# Weighing edits to a minibinder for a DUF6415 protein

The target is a DUF6415 family natural product biosynthesis protein from Streptomyces.

Target sequence: MTTQAGQREPRESTGVEPIDTDTIRETVRLGLLLSAGPLDRDAMTALHEALRGHVALLLPIARGDADRLWRGGTAWYQRAARLDGIARQAEQPLPVDPFAALVQVQLLARDCEWLLGQSVARADS

Starting binder sequence: PSLEEVRELLRFFERKLKEFEEAVERDPGISLRTRIMAGEIKAIVEAFRKLVARMEREERARA

Predicted complex (target, then binder):
């Protein structure tokens, strides 16, 4: 007889399950794919909001990793500056101009891709 | 981008949307994060269904 009733390991408690990396990766791919296709405002709006949500999920993890590793080196300052830039980019509204909007979506997709790559590398250490 | 690439990605998001909607239905206490993700996926699916339909009409018009 055990006191482990299965509630101790809910389906959503793993780092992989709370962060659906496959969905984030495919959102990034869709954002980058649009760069060569017809400009559709509704599609760009949906992707912009989804990418902002993904950045909001990943950014605190990346900041926590940076704080834990070390401080004061050139690499630390470059990492902090990049994270600040990503935060500012995610706060920007989608531009009205269609070309500028496409550029915004592409930038967020690359930011999200970079953050996702950092998250995976961190899990190995 | 090719129409086939967009269709393939749309099918992926349609599968993910179904998975998320079923999870939300089974567990009313599911995390806010999961509900937000489901809404984001739904918005993608709805917007891209319209986009794919437009792309299909344009391809037919070229023929």
């Amino acid at each position: 007889m055990t006191t482990q009733a299965g509630q101790r390991e809910p389906r959503e408690s793993t780092g992989v399950e709370p962060i659906d990396t496959d969905t984030i990766r495919e959102t990034v791919r869709l954002g980058l794919l649009l760069s060569a296709g017809p400009l559709d405002r509704d599609a760009m709006t949906a992707l912009h909001e989804a990418l902002r949500g993904h950045v909001a999920l990943l950014l605190p993890i990346a900041r926590g990793d940076a704080d834990r590793l070390w401080r004061g080196g050139t690499a630390w300052y470059q990492r902090a500056a990049r994270l600040d830039g990503i935060a500012r980019q995610a706060e920007q509204p989608l531009p009205v101009d269609p070309f500028a909007a496409l550029v915004q979506v592409q930038l967020l997709a690359r930011d999200c891709e970079w953050l996702l790559g950092q998250s995976v590398a961190r899990a190995d250490s | 981008p090719s129409l086939e690439e967009v269709r393939e990605l749309l099918r992926f998001f349609e599968r993910k949307l179904k998975e998320f909607e079923e999870a939300v239905e089974r567990d009313p206490g599911i995390s806010l994060r999961t509900r937000i993700m489901a809404g984001e996926i739904k918005a993608i699916v709805e917007a891209f269904r319209k986009l794919v339909a437009r792309m299909e009409r344009e391809e037919r018009a070229r023929a």

Every structure and binding effect described here is computed rather than measured.

## 1. F20Y/E40D

How does the starting binder, the first baseline, respond to F20Y/E40D?

Prediction: The variant is predicted to improve binding and becomes the baseline. On binder helix 1, F20 only grazes target D20, whereas tyrosine adds a hydroxyl and hydrogen-bonds to it. On helix 2, either acid at position 40 rests against target A50. The hydrogen bond is a plausible cause, but this variant alone cannot separate the edits.

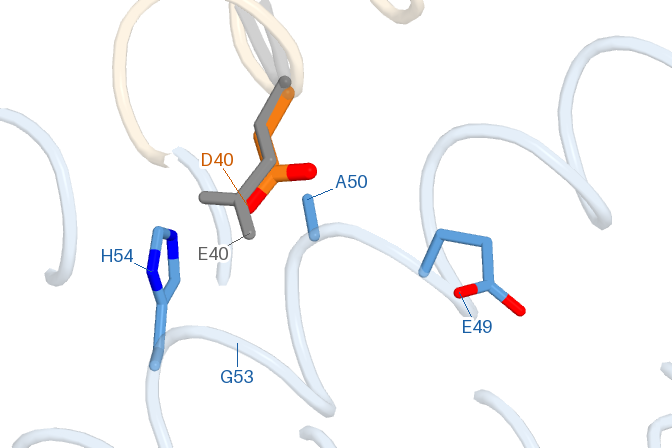
E40D near target E49, A50, G53 and H54, with the old side chain gray, the new one orange and target residues blue. Only one of the repeated predictions is pictured each time, with dashes for its possible hydrogen bonds; the discussion ignores those that don't recur across predictions.

## 2. F13Q

What happens when F13Q trades a ring on helix 1 for an amide?

Prediction: This variant is a poorer predicted binder and is dropped. Binder F13 lies across target E26, T27 and L30, while glutamine keeps only L30. Losing that broad aromatic cover probably outweighs the new contacts made by binder R33 and M37.

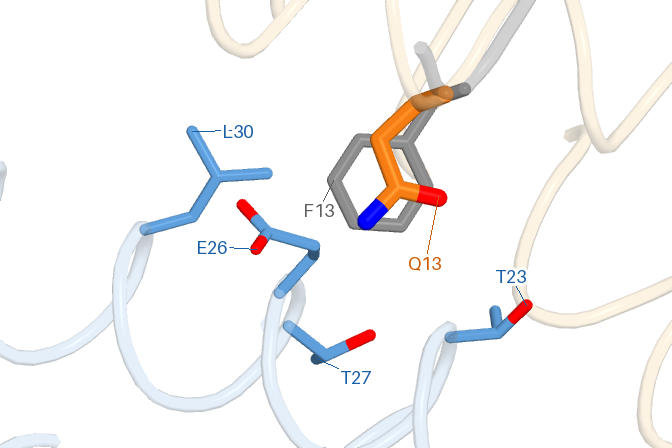
F13Q beside target T23, E26, T27 and L30.

## 3. K50R

Does exchanging one positive side chain for another, K50R on helix 2, matter?

Prediction: Expected affinity is about the same, so the baseline stays. Binder K50 hardly reaches target D42, and arginine forms a salt bridge with it. Meanwhile, binder L9 leaves target E26 and binder F12 leaves target D22, which may cancel any gain.

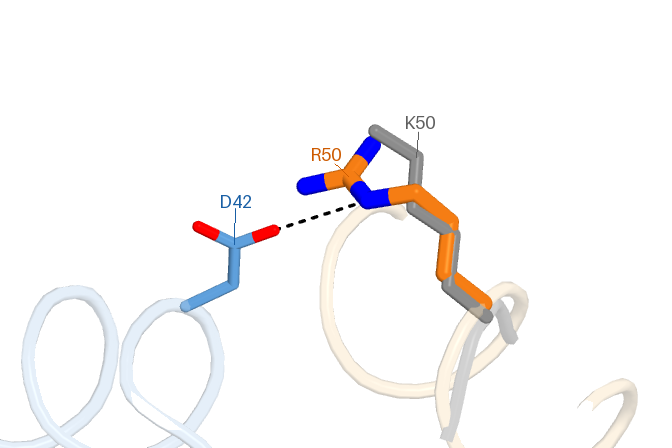
K50R beside target D42.

## 4. A47H/K50Y

What follows when A47H/K50Y places two rings on helix 2?

Prediction: The variant falls far behind in the prediction and is set aside. Binder A47 touches target D42, and histidine extends to target A43 and A46 as well. Tyrosine gives up the lysine's faint contact with target D42. Binder I44 and F48 both lose target L47, suggesting that added bulk props the helix away, though neither edit is tested alone.

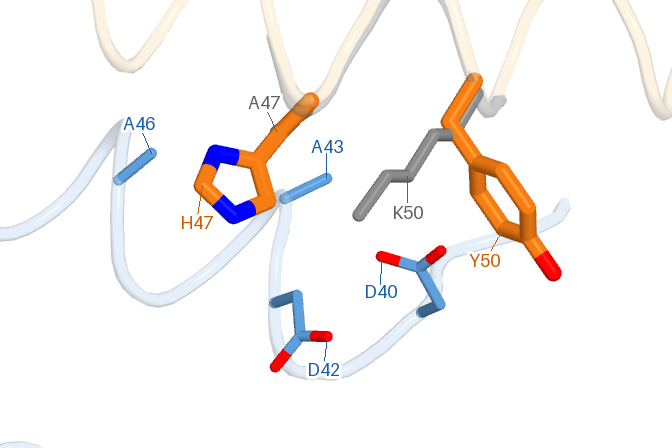
A47H/K50Y with target D40, D42, A43 and A46.

## 5. L9A

How does shortening a helix 1 side chain with L9A play out?

Prediction: L9A is expected to enhance affinity and joins the baseline. Leucine meets target E26, R29 and L30, and alanine retains only L30. Nearby, binder E5 gains target L33, and binder P1 exchanges target A36 for L34. A small side chain may let this end of the helix settle more comfortably against the target's leucines.

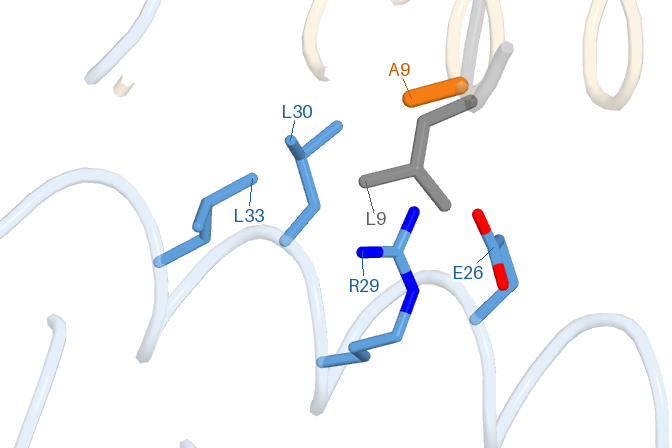
L9A facing target E26, R29, L30 and L33.

## 6. D40E

What if D40E restores the original glutamate on helix 2?

Prediction: The variant ties with the baseline in silico, and binder D40 stays. Both acids sit against target A50. Since their length matters little here, F20Y is the likelier source of the predicted gain in variant 1.

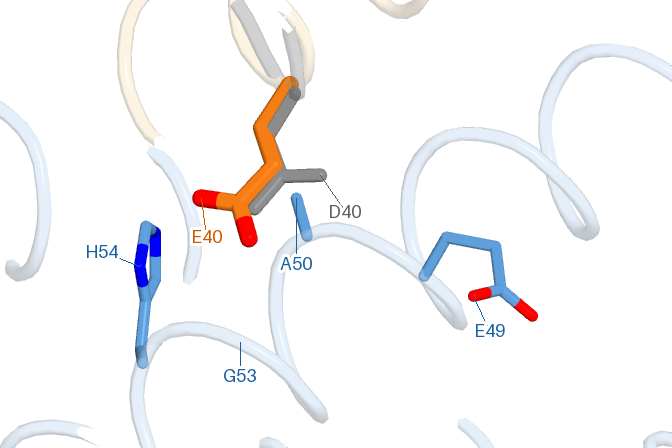
D40E near target E49, A50, G53 and H54.

## 7. A9W/S31K

How does A9W/S31K, editing helix 1 and the connecting loop, compare?

Prediction: The pair is predicted to impair binding severely and is not kept. Tryptophan reaches target L33 in addition to L30, but binder P1 and E5 lose that same L33, and binder F12 loses target D22. In the loop, serine's marginal contact with target E17 disappears with lysine. The large ring may displace its neighbors, although S31K could share responsibility.

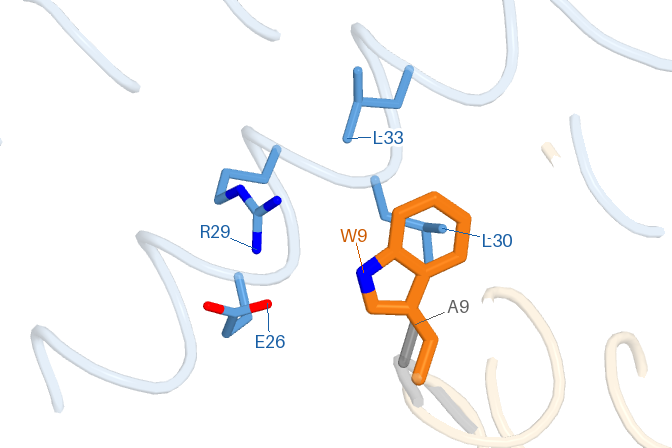
A9W facing target E26, R29, L30 and L33.

## 8. A53E

What does an extra negative charge late in helix 2, A53E, do?

Prediction: Modelled binding hardly moves, and the baseline stands. Neither alanine nor glutamate holds a steady contact with the target, which probably explains the tolerance. Binder P1 loses target L34 at no evident cost.

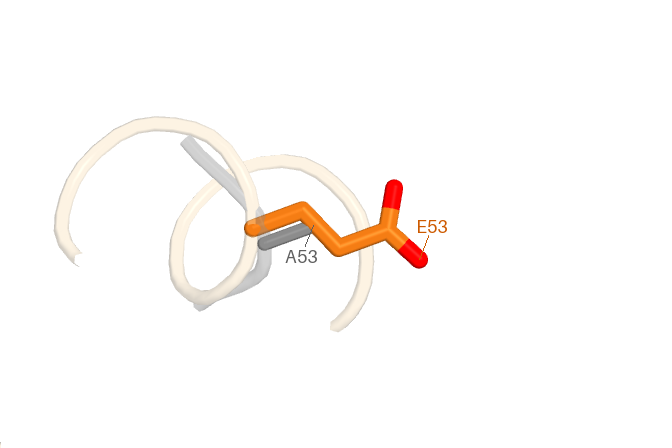
A53E, with no target residue close enough to be drawn.

## 9. A43K

And a positive charge midway along helix 2, A43K?

Prediction: This variant comes out level in the prediction and is not carried forward. Binder A43 just brushes target A46, while lysine forms a salt bridge with target E49. Surface charge pairs compete with water and restrict flexible side chains, so the net benefit may be negligible.

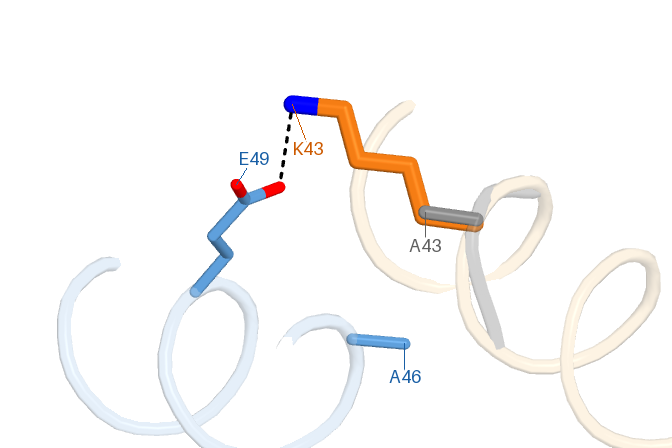
A43K beside target A46 and E49.

## 10. D40N

What changes when D40N removes a charge from helix 2?

Prediction: It is an equally good predicted binder, or nearly so, and the baseline is retained. Asparagine touches target A50 as aspartate does, and binder K50 gains a salt bridge with target D42. Position 40 apparently does not depend on its negative charge.

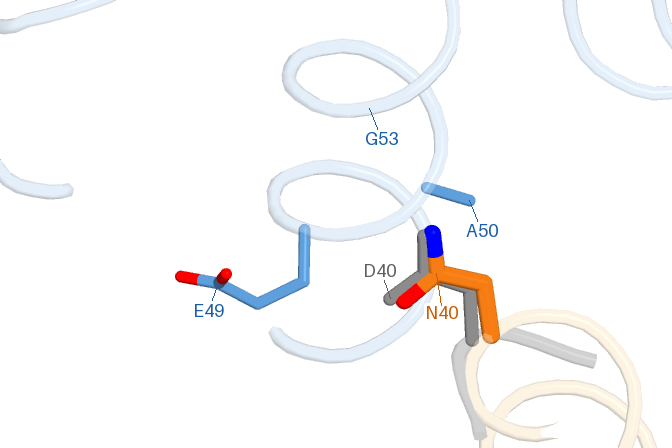
D40N near target E49, A50 and G53.

## 11. F13H

How does a polar ring fare on helix 1 in F13H?

Prediction: F13H underperforms in silico, so phenylalanine remains. Histidine keeps target E26 and hydrogen-bonds to target T27, but gives up target L30. Binder I44 also shifts from target A46 and L47 to T27, and binder A47 loses target D42. As with glutamine, a polar group seems a poor substitute for a hydrophobic ring spanning this patch.

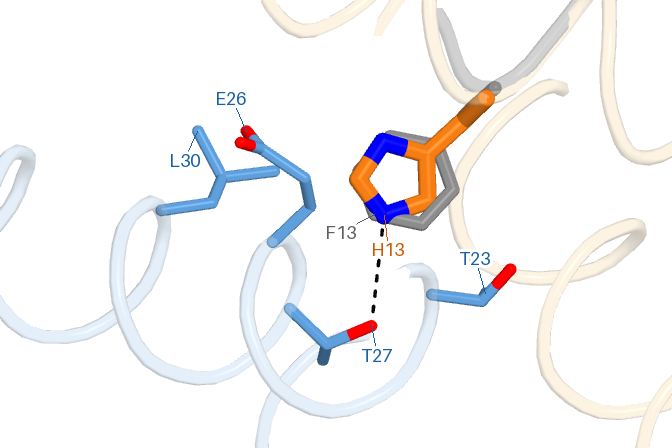
F13H beside target T23, E26, T27 and L30.

## 12. M37I

What is the effect of a shorter, branched side chain on helix 2, M37I?

Prediction: No clear change in affinity is expected, and methionine stays. Binder M37 leans on target H54, whereas isoleucine finds no lasting partner. Binder P1 also loses target L34. Neither contact appears essential.

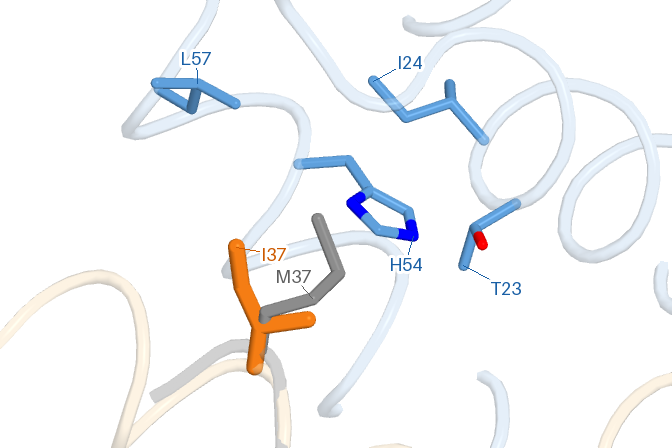
M37I with target T23, I24, H54 and L57.

## 13. K16H

Where does K16H, on helix 1, leave the design?

Prediction: The edit is expected to reduce affinity and is discarded. Binder K16 forms a salt bridge with target D20, while histidine hydrogen-bonds to target T23 instead. Shorter and mostly uncharged at neutral pH, histidine probably cannot replace lysine's pairing with the loop aspartate.

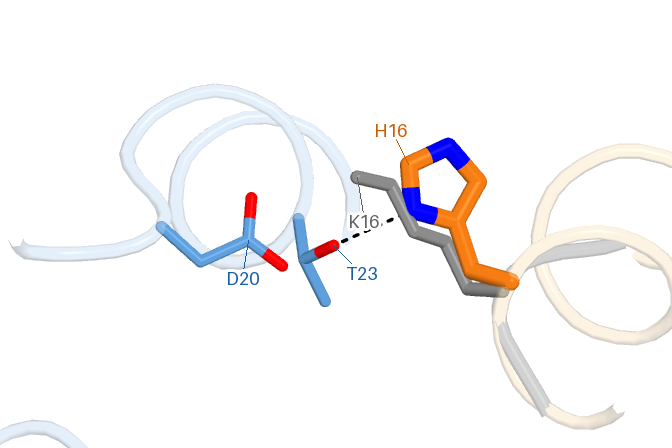
K16H beside target D20 and T23.

## 14. F48L

What comes of replacing a helix 2 ring with leucine, F48L?

Prediction: The variant outperforms the baseline in silico and takes its place. Binder F48 contacts target L30, L34, A43 and L47, and leucine keeps only L30. Its neighbors gain, however: binder A47 meets target A43, binder L51 meets target L34, and binder K50 forms a salt bridge with target D42. Although binder I44 loses target A50, the smaller hydrophobic side chain may seat this stretch of helix better.

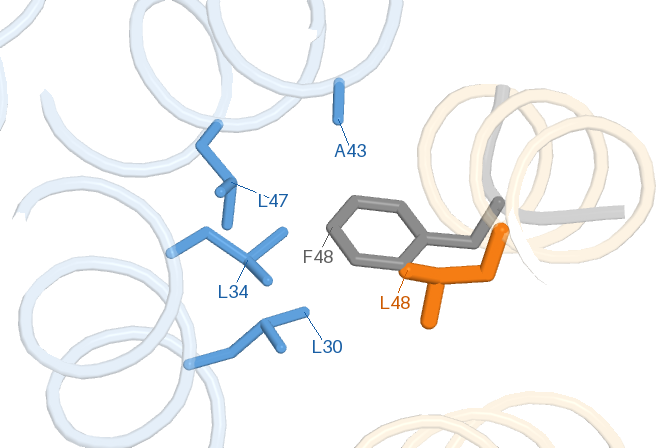
F48L among target L30, L34, A43 and L47.

## 15. E5N/A9I

How does E5N/A9I, near the start of helix 1, turn out?

Prediction: It comes out behind in the prediction, and neither edit is kept. Asparagine only skims target L33, where glutamate rests firmly. Isoleucine adds target R29 to alanine's contact with target L30, but binder F13 loses that leucine. This fits crowding at position 9, though E5N may contribute.

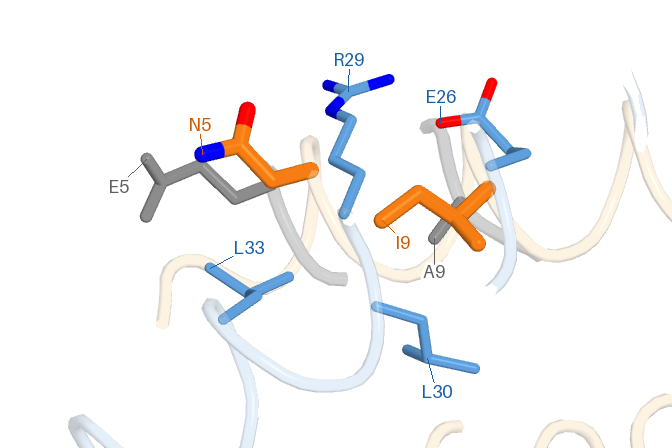
E5N/A9I facing target E26, R29, L30 and L33.

## 16. R33P/I41L

What does R33P/I41L do on helix 2?

Prediction: Computed binding is essentially unchanged, and the baseline holds. Binder R33 lies against target E17 and L57, forms a salt bridge with that glutamate and hydrogen-bonds to the backbone of target P18. Proline does none of this. Leucine loosens position 41's contact with target T23, which binder M37 picks up. The contacts do not explain why so much loss costs so little.

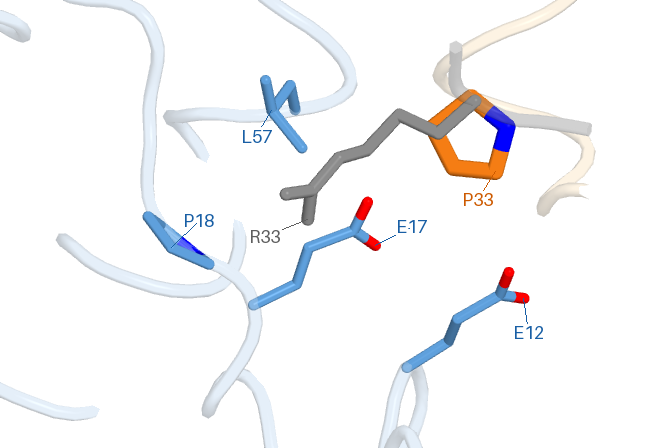
R33P near target E12, E17, P18 and L57.

## What the predictions favor

The best design overall carries L9A/F20Y/E40D/F48L. It is a far better predicted binder than the start, and its interface is modelled with confidence.

Final binder sequence: PSLEEVREALRFFERKLKEYEEAVERDPGISLRTRIMAGDIKAIVEALRKLVARMEREERARA

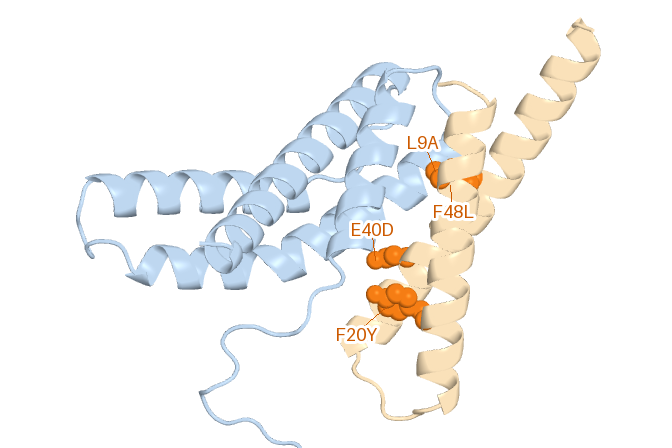
The final complex, with the target pale blue, the binder pale orange and side chains that differ from the start as orange spheres.

On binder helix 1, the predictions favor a hydrophobic ring at 13 over target E26, T27 and L30, and lysine at 16 paired with target D20. Tyrosine at 20 probably helps by hydrogen-bonding to the same aspartate. Polar replacements at 13 and histidine at 16 are best avoided.

Around target L30, they favor modest hydrophobic side chains: alanine at binder position 9 and leucine at 48. Each touches less of the target than its predecessor while its neighbors gain contacts. Bulk at 9 is disfavored, and possibly at 47, where the evidence comes only from a paired edit.

Binder F12, I44 and L51 supply further packing, and binder R54 pairs with target D40, but no variant tests them. Binder positions 33, 37, 40, 41, 43 and 53 tolerate the substitutions tried, and salt bridges added through A43K or K50R bring no predicted gain. The predictions chiefly favor an uncrowded hydrophobic fit around target L30, together with charged and hydrogen-bonding partners for target D20.